Shaping a nanobody against a DUF1905 domain-containing protein

How can a binder grip a surface where greasy aromatic rings lie beside charged side chains? Covering the rings pays only if the shapes fit, and covering a charge costs energy unless a polar partner replaces water. That is the problem posed by our target, a DUF1905 domain-containing protein from Actinomycetota. All structures and binding outcomes here come from computation, and none has been measured.

Target: MSAAFTFTATVWLWNGDSAWHFISLPEDVADEIEAITHGHTRGFGSVPVEVRSADVTWKTSIFPDRKSGTYLLPLKKQVRQDLGGCEEDSRVTVTVRIREM

Starting nanobody: QVQLVESGGGVVQAGGSLRLSCAASGSTSNILWMAWYRQAPGNVRRLVAAIFVPIGSKNYEDSVRGRFTISRDNAENTVSLQMNSLKPEDTAIYYCNVERLPNTREDNEESWGQGTQVTVSS

A model of the two together, with the target as the first chain:
Amino acid sequence: MSAAFTFTATVWLWNGDSAWHFISLPEDVADEIEAITHGHTRGFGSVPVEVRSADVTWKTSIFPDRKSGTYLLPLKKQVRQDLGGCEEDSRVTVTVRIREM
Amino acid sequence: QVQLVESGGGVVQAGGSLRLSCAASGSTSNILWMAWYRQAPGNVRRLVAAIFVPIGSKNYEDSVRGRFTISRDNAENTVSLQMNSLKPEDTAIYYCNVERLPNTREDNEESWGQGTQVTVSS
């Protein structure tokens, strides 16, 4: 069984050519994930995950963000629609499960 | 699906330079990163350099830092690797890699090129 972490976070947008929606993991969750995955991450530290919120489940990766010292979790367009909209500044509760790398 | 075509490999003397290019086509929306990997004979494929597209940040393997430069053009369909001060230990097959975030619930989509040979002779 892979480790799983439940938390609530605020949606934010990365300003660019496409409107990327992200949440940031809390520092304590990020520290645990880094400890578990140290030396076993893809690319430049990305970690494949399965994410659940309410009855919506999806797969993605989380990405380290050196400025915040935590990970970014992208919210895919279909996922945002299925959750009833995840606009900037809305709060979303997710369970993140690390997948085999 | 993203299709990737590498070019620019070849034979060069130590101390020389090469520029690799990778053209992406097909379903190229929502690219998360574009990267170059390399595989020397008898070794596993290893990351050389990557761009994380949402932020534009770049990262390099320690052995190539200061010698190699990864870049992406503003059309976002081409990633290049400028390789300077080449050494025999840089000899490898170089692979372009792209990861894309679909708009669906589907997992991130990873695509690989067929590879281009770089041979650095002394």

Residues are numbered sequentially along each chain, not by an antibody scheme. Each round mutates the reference, meaning the best binder so far, and mutations are carried forward only when a variant becomes the new reference.

1. Problem: Binder A50 in CDR2 rests on target F44, and L101 in CDR3 on target W20, P74 and K76. Does A50I+L101K undermine what the reference does well? Solution: Yes, predicted binding falls sharply, and no reliable pose emerges. A lysine beside target K76 may be repelled, or isoleucine may crowd F44.

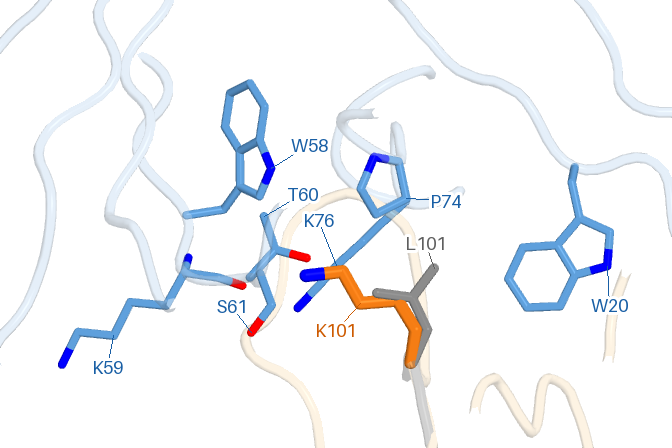
L101K near target W20, P74 and K76, with the variant laid onto the earlier pose (old side chain gray, new one orange, target residues blue). The close-ups each come from a single predicted structure, whose polar contacts are dashed; a bond that most other predictions lack is treated as absent in the text.

2. Problem: Binder P54 in CDR2 lies against target W20 and F22, and its backbone hydrogen-bonds to W14. Is P54L predicted to strengthen or weaken binding? Solution: Neither, so the reference stays. Leucine touches all of these rings but gives up the hydrogen bond, plausibly an even trade.

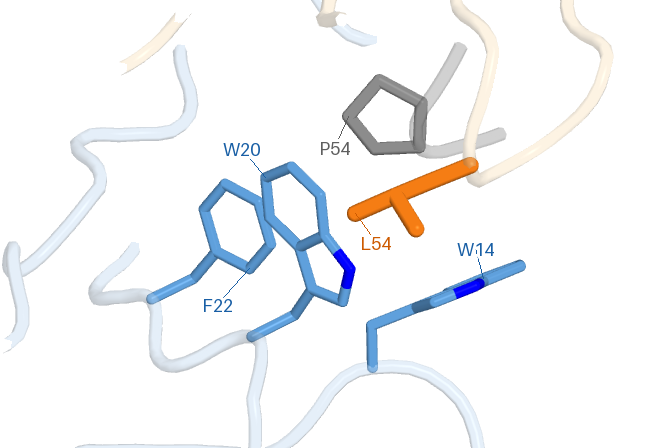
P54L with target W14, W20 and F22.

3. Problem: Binder S57 in CDR2 has no stable partner, while N108 in CDR3 hydrogen-bonds to target T60. In your view, does S57D+N108K make the binder stick better? Solution: No, predicted binding is much worse, and the pose is uncertain. The new lysine might be repelled by target K59 and K76, though the aspartate could also be responsible.

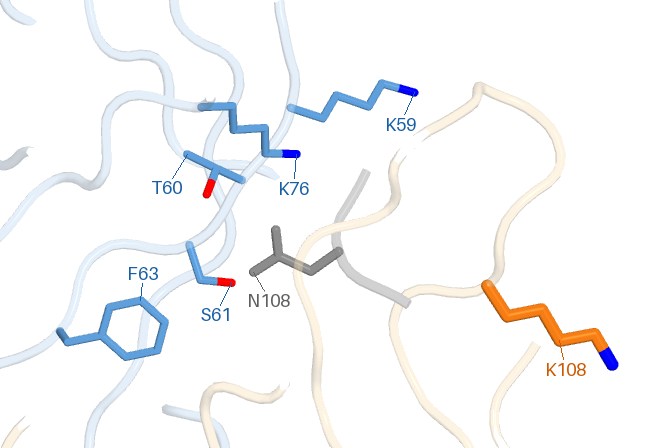
N108K near target K59, T60 and K76, with the variant laid onto the earlier pose.

4. Problem: Binder I55 in CDR2 touches target W14. In CDR3, R105 lies on target V56 and W58 and forms a salt bridge with D82, while D107 touches target K59 and pairs with R99. Is I55H+R105P+D107T expected to increase affinity? Solution: No, a decrease is expected. No dependable pose is found, but removing the charges behind these salt bridges is a plausible cause.

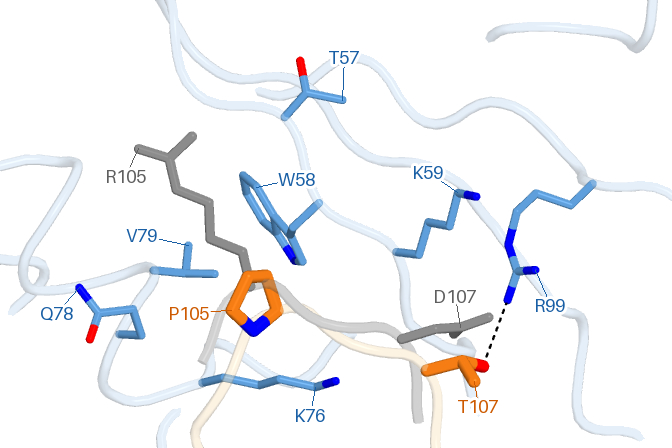
R105P+D107T with target W58, K59, V79 and R99.

5. Problem: Binder N30 in CDR1 grazes target S18 and W20. In CDR3, P102 brushes target K76, and T104 brushes K76 and Q78. Does N30M+P102F+T104V leave binding unchanged? Solution: No, predicted binding goes down, without a trustworthy pose. Such faint starting contacts do not explain the loss.

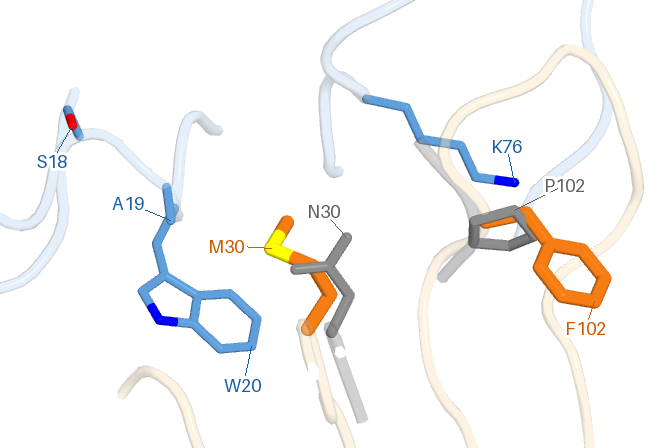
N30M+P102F with target S18, W20 and K76.

6. Problem: Binder R105 lies along target V56 and W58, its charge paired with D82. Does R105Y undermine the reference's grip? Solution: No, it builds on it: predicted binding improves, and the variant becomes the reference. Tyrosine keeps those neighbors, adds target Q78 and V79, and hydrogen-bonds to D82. Its ring probably covers this partly greasy patch better while its hydroxyl satisfies the acid.

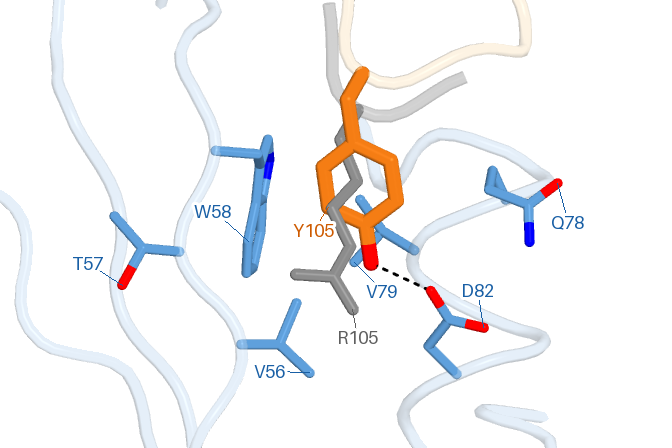
R105Y with target V56, W58, Q78, V79 and D82.

7. Problem: Binder N30 now rests on target W20, F52 in CDR2 sits against target F22, F63 and L72, and the backbone of E106 in CDR3 hydrogen-bonds to target K76. Is N30G+F52L+E106A predicted to strengthen or weaken binding? Solution: It is predicted to strengthen it greatly, giving a new reference. Glycine only grazes W20, leucine keeps F63 and L72, and alanine keeps the backbone bond. In CDR1, binder L32 gains target F22, and W33 gains target G45 and P64. Smaller side chains may let the loops settle closer, but no single mutation can be credited.

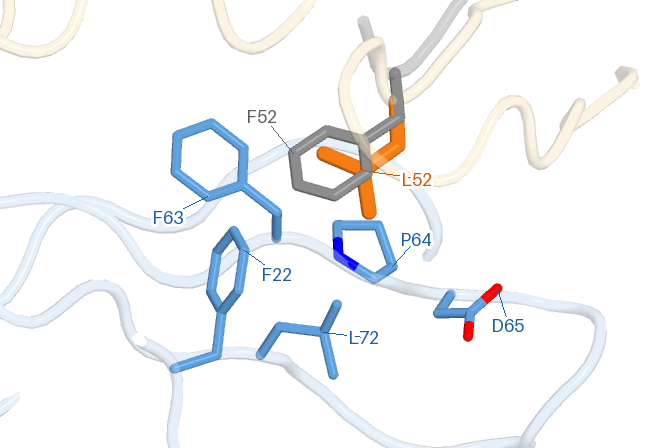
F52L with target F22, F63 and L72.

8. Problem: Binder Y105 covers target V56, W58, Q78 and V79 and hydrogen-bonds to D82. Would you say Y105Q makes the binder stick better? Solution: No, predicted binding is far worse. Glutamine still bonds to D82 but packs only against W58. The hydrogen bond alone seems insufficient without the ring's broad coverage.

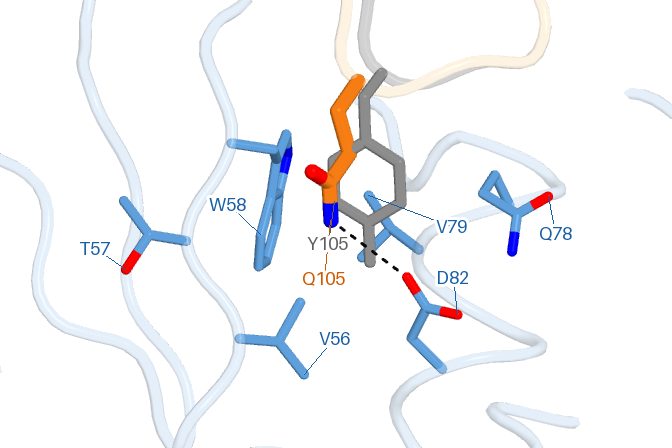
Y105Q with target V56, W58, V79 and D82.

9. Problem: Binder S57 now hydrogen-bonds to target D65, and N108 touches and bonds to target T60. Is S57W+N108Q expected to increase affinity? Solution: No, a large decrease is expected. Tryptophan leaves D65 for target F44 and R66, and glutamine switches to target S61. Binder L32 and W33 lose their recent gains, suggesting that one or both larger residues shift the fit.

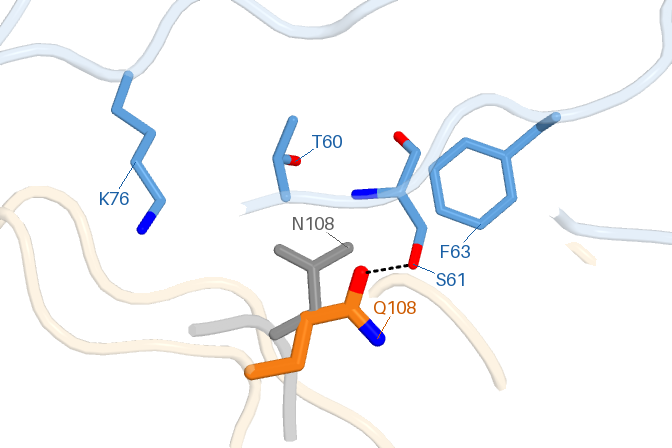
N108Q with target T60, S61 and K76.

10. Problem: Binder I31 in CDR1 skims target W20, I55 rests on target W12 and W14, and A106 bonds to target K76 through its backbone. Does I31F+I55T+A106M leave binding unchanged? Solution: No, predicted binding drops steeply. Phenylalanine and methionine keep the old contacts, but threonine loses W12 and only grazes target W14 and L72. Poorer coverage of the tryptophans is a likely, though not isolated, cause.

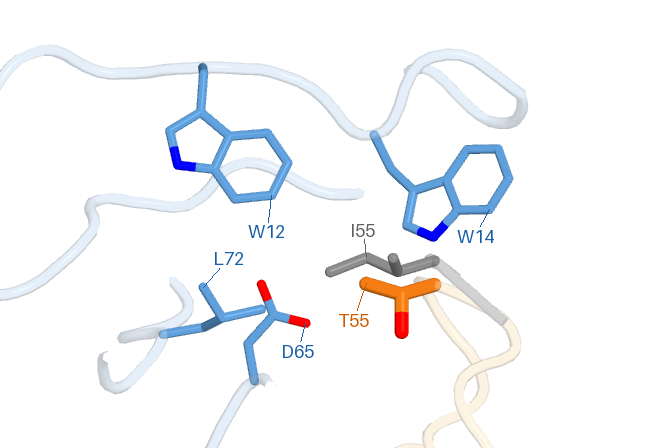
I55T with target W12, W14 and L72.

11. Problem: Binder L101 nestles against target W20, P74 and K76. Does L101I undermine that fit? Solution: No, predicted binding keeps pace, and the reference stays. Isoleucine holds W20 and K76 and exchanges P74 for target F63. An aliphatic side chain of the same size apparently serves as well.

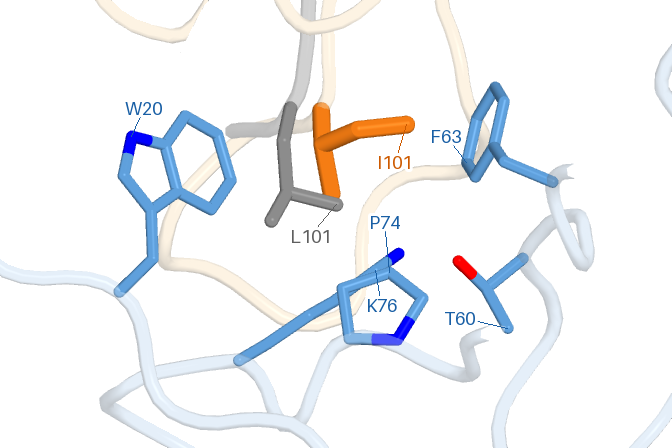
L101I with target W20, F63, P74 and K76.

12. Problem: The same leucine, between target W20, P74 and K76, is replaced by an aromatic residue. Is L101F predicted to strengthen or weaken binding? Solution: It is predicted to weaken it greatly. The ring touches target F63 and P74 but loses W20 and K76, and binder L32, W33 and L52 also shed contacts. The space seems too tight for it.

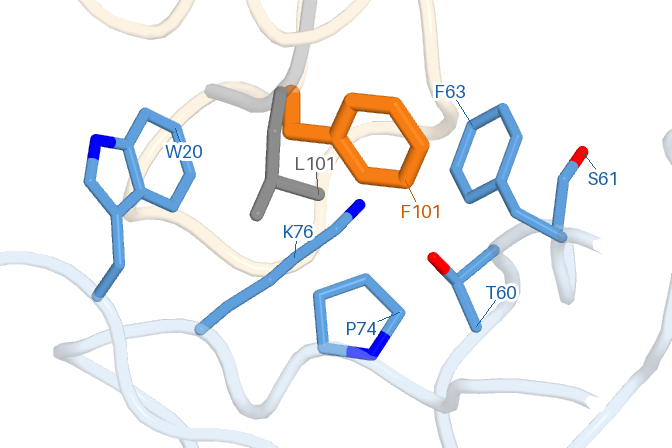
L101F with target W20, F63, P74 and K76.

13. Problem: Binder P54 touches target W14, W20 and F22, with a backbone bond to W14. N59 in CDR2 touches target F44 and R66 and bonds to the backbone of P64 and R66, while T104 brushes target K76 and Q78. Do you think P54W+N59W+T104Q makes the binder stick better? Solution: No, predicted binding is much worse, with no convincing pose. The tryptophans may be too bulky, and one removes the amide that likely held the target backbone.

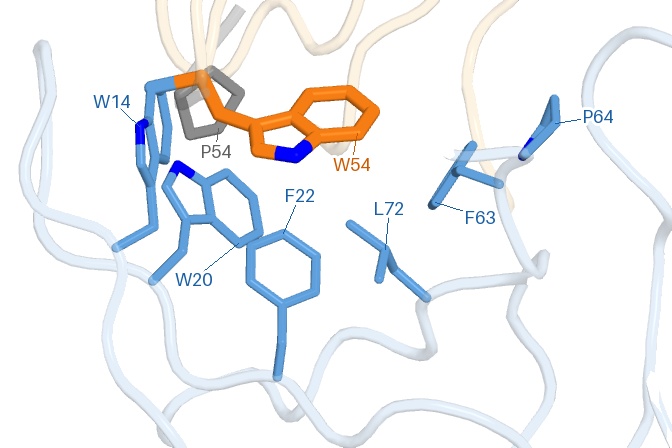
P54W with target W14, W20 and F22.

14. Problem: Binder I55 sits against target W12 and W14. Is I55L expected to increase affinity? Solution: No, a large decrease is expected. Leucine keeps W14 but trades W12 for target D65 and L72, while binder L32 and W33 lose some partners. Since the two side chains are isomers, the position of the branch probably matters here.

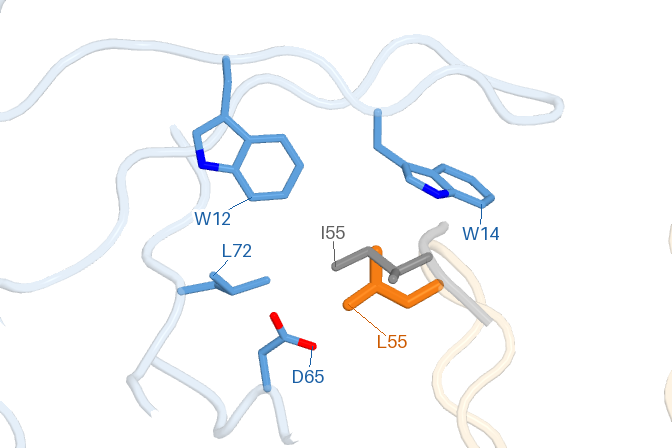
I55L with target W12, W14, D65 and L72.

15. Problem: Binder P102 only brushes target K76. Its neighbor N103 touches target K77 and shares a backbone hydrogen bond with Q78. Does P102T+N103D leave binding unchanged? Solution: No, predicted binding goes up, and this becomes the reference. Threonine hydrogen-bonds to K76, aspartate keeps the asparagine's contacts, and framework Y37 gains target R42 and G45. A polar partner and a negative charge plausibly suit these lysines, though their shares cannot be separated.

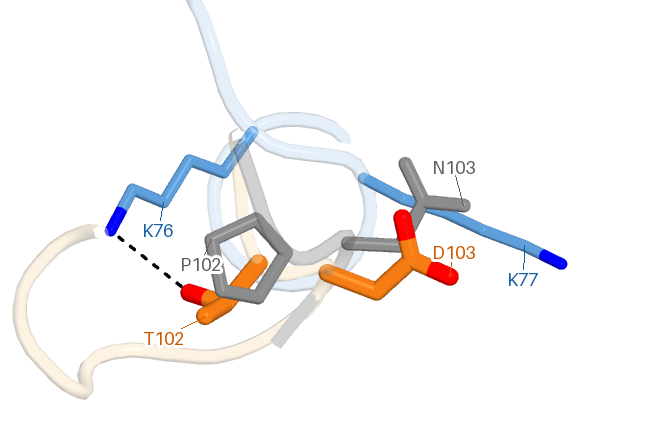
P102T+N103D with target K76 and K77.

16. Problem: Binder L32 touches target W20, F22, F63 and P74, I55 touches target W12, W14 and F22, and D107 lies on target K59 and pairs with R99. Does L32Y+I55T+D107Q undermine the reference? Solution: Yes, predicted binding is far weaker. Tyrosine loses F22, and threonine loses W12 and F22 while gaining a backbone bond to target K67. Glutamine swaps the salt bridge for hydrogen bonds to target T60, S61 and R99. The new bonds apparently cannot repay the lost packing and charge pairing.

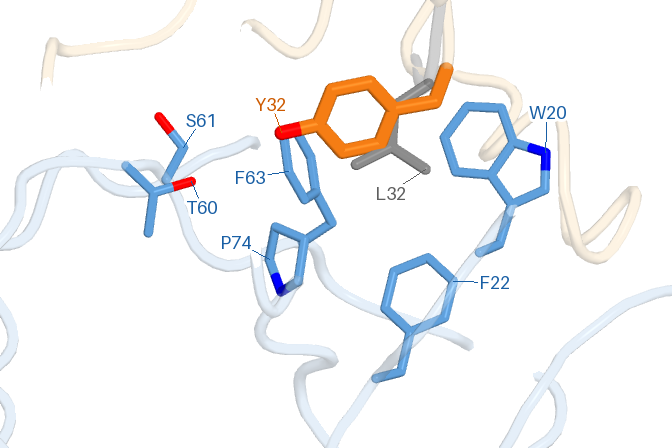
L32Y with target W20, F22, F63 and P74.

17. Problem: Binder N108 touches target T60 and hydrogen-bonds to T60 and K76. Is N108D predicted to strengthen or weaken binding? Solution: Neither, and the reference stays. Aspartate keeps T60, bonds to the backbone of target S61 and forms a salt bridge with K76. The cost of stripping water from the new charge may cancel these gains.

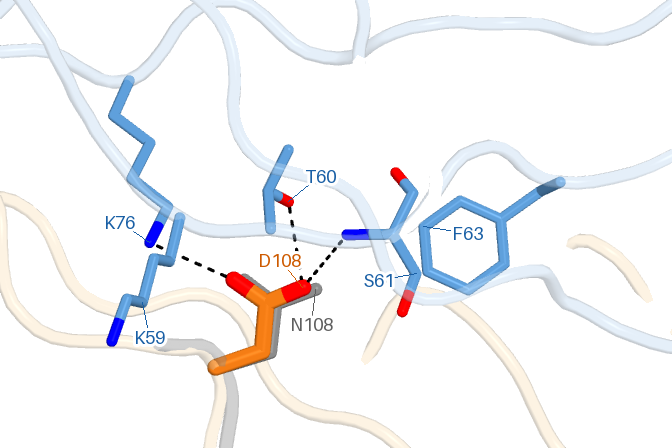
N108D with target T60, S61 and K76.

18. Problem: Binder L32 lies among target W20, F22, F63 and P74, and the backbone of A106 bonds to target K76. Would you expect L32I+A106S to make the binder stick better? Solution: No, predicted binding stays roughly where it was, so the reference is kept. Isoleucine reaches the same residues and serine keeps the backbone bond, which probably explains the tie.

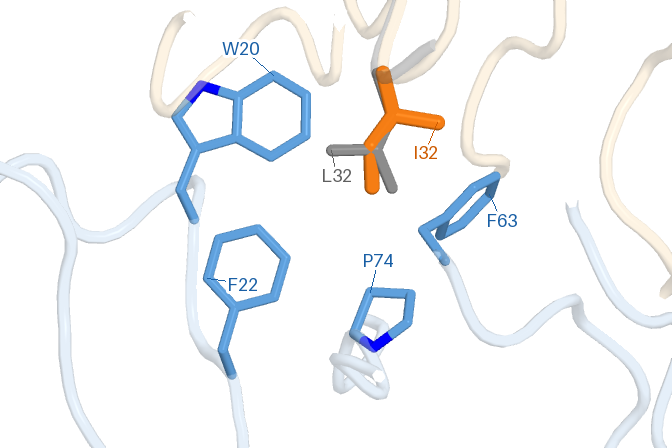
L32I with target W20, F22, F63 and P74.

The best design overall comes from round 15 and carries N30G+F52L+P102T+N103D+R105Y+E106A. It has a confidently modelled interface and is predicted to bind far better than the start.

Final nanobody: QVQLVESGGGVVQAGGSLRLSCAASGSTSGILWMAWYRQAPGNVRRLVAAILVPIGSKNYEDSVRGRFTISRDNAENTVSLQMNSLKPEDTAIYYCNVERLTDTYADNEESWGQGTQVTVSS

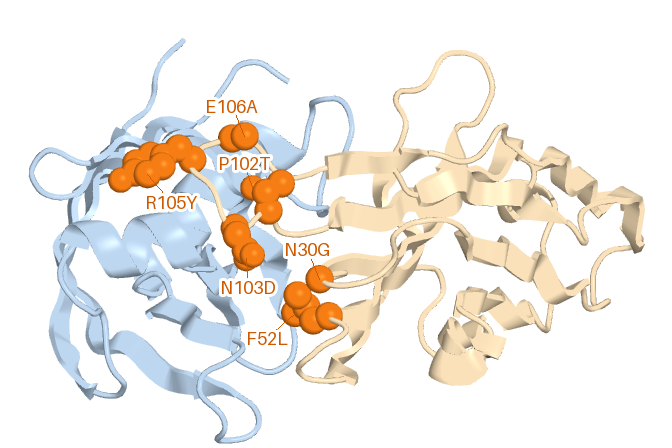
The final complex, with the target pale blue, the binder pale orange and the side chains that differ from the start as orange spheres.

What does this target want from a binder? On its aromatic patch of W12, W14, W20, F22 and F63, the predictions favor well-fitted aliphatic side chains: leucine or isoleucine at binder positions 32 and 101, leucine at 52, proline or leucine at 54, and specifically isoleucine at 55. Binder W33 adds a ring against target F63. At binder 105 they favor tyrosine, which covers target V56, W58 and V79 while bonding to D82.

Around the target's basic residues, the favored design is polar or acidic. Binder T102, D103 and N108 (or aspartate there) meet target K76 and K77, D107 pairs with target R99, and E99 and E110 pair with target R42. Small residues suffice at binder 30 and 106, while S57 and N59 supply hydrogen bonds to the target's P64 to R66 stretch.

The predictions argue most directly against phenylalanine at binder 101, leucine at 55 and glutamine at 105. Less certainly, because these came with other mutations, they discourage tryptophan in CDR2, lysine near target K76 and removing the charge of binder D107.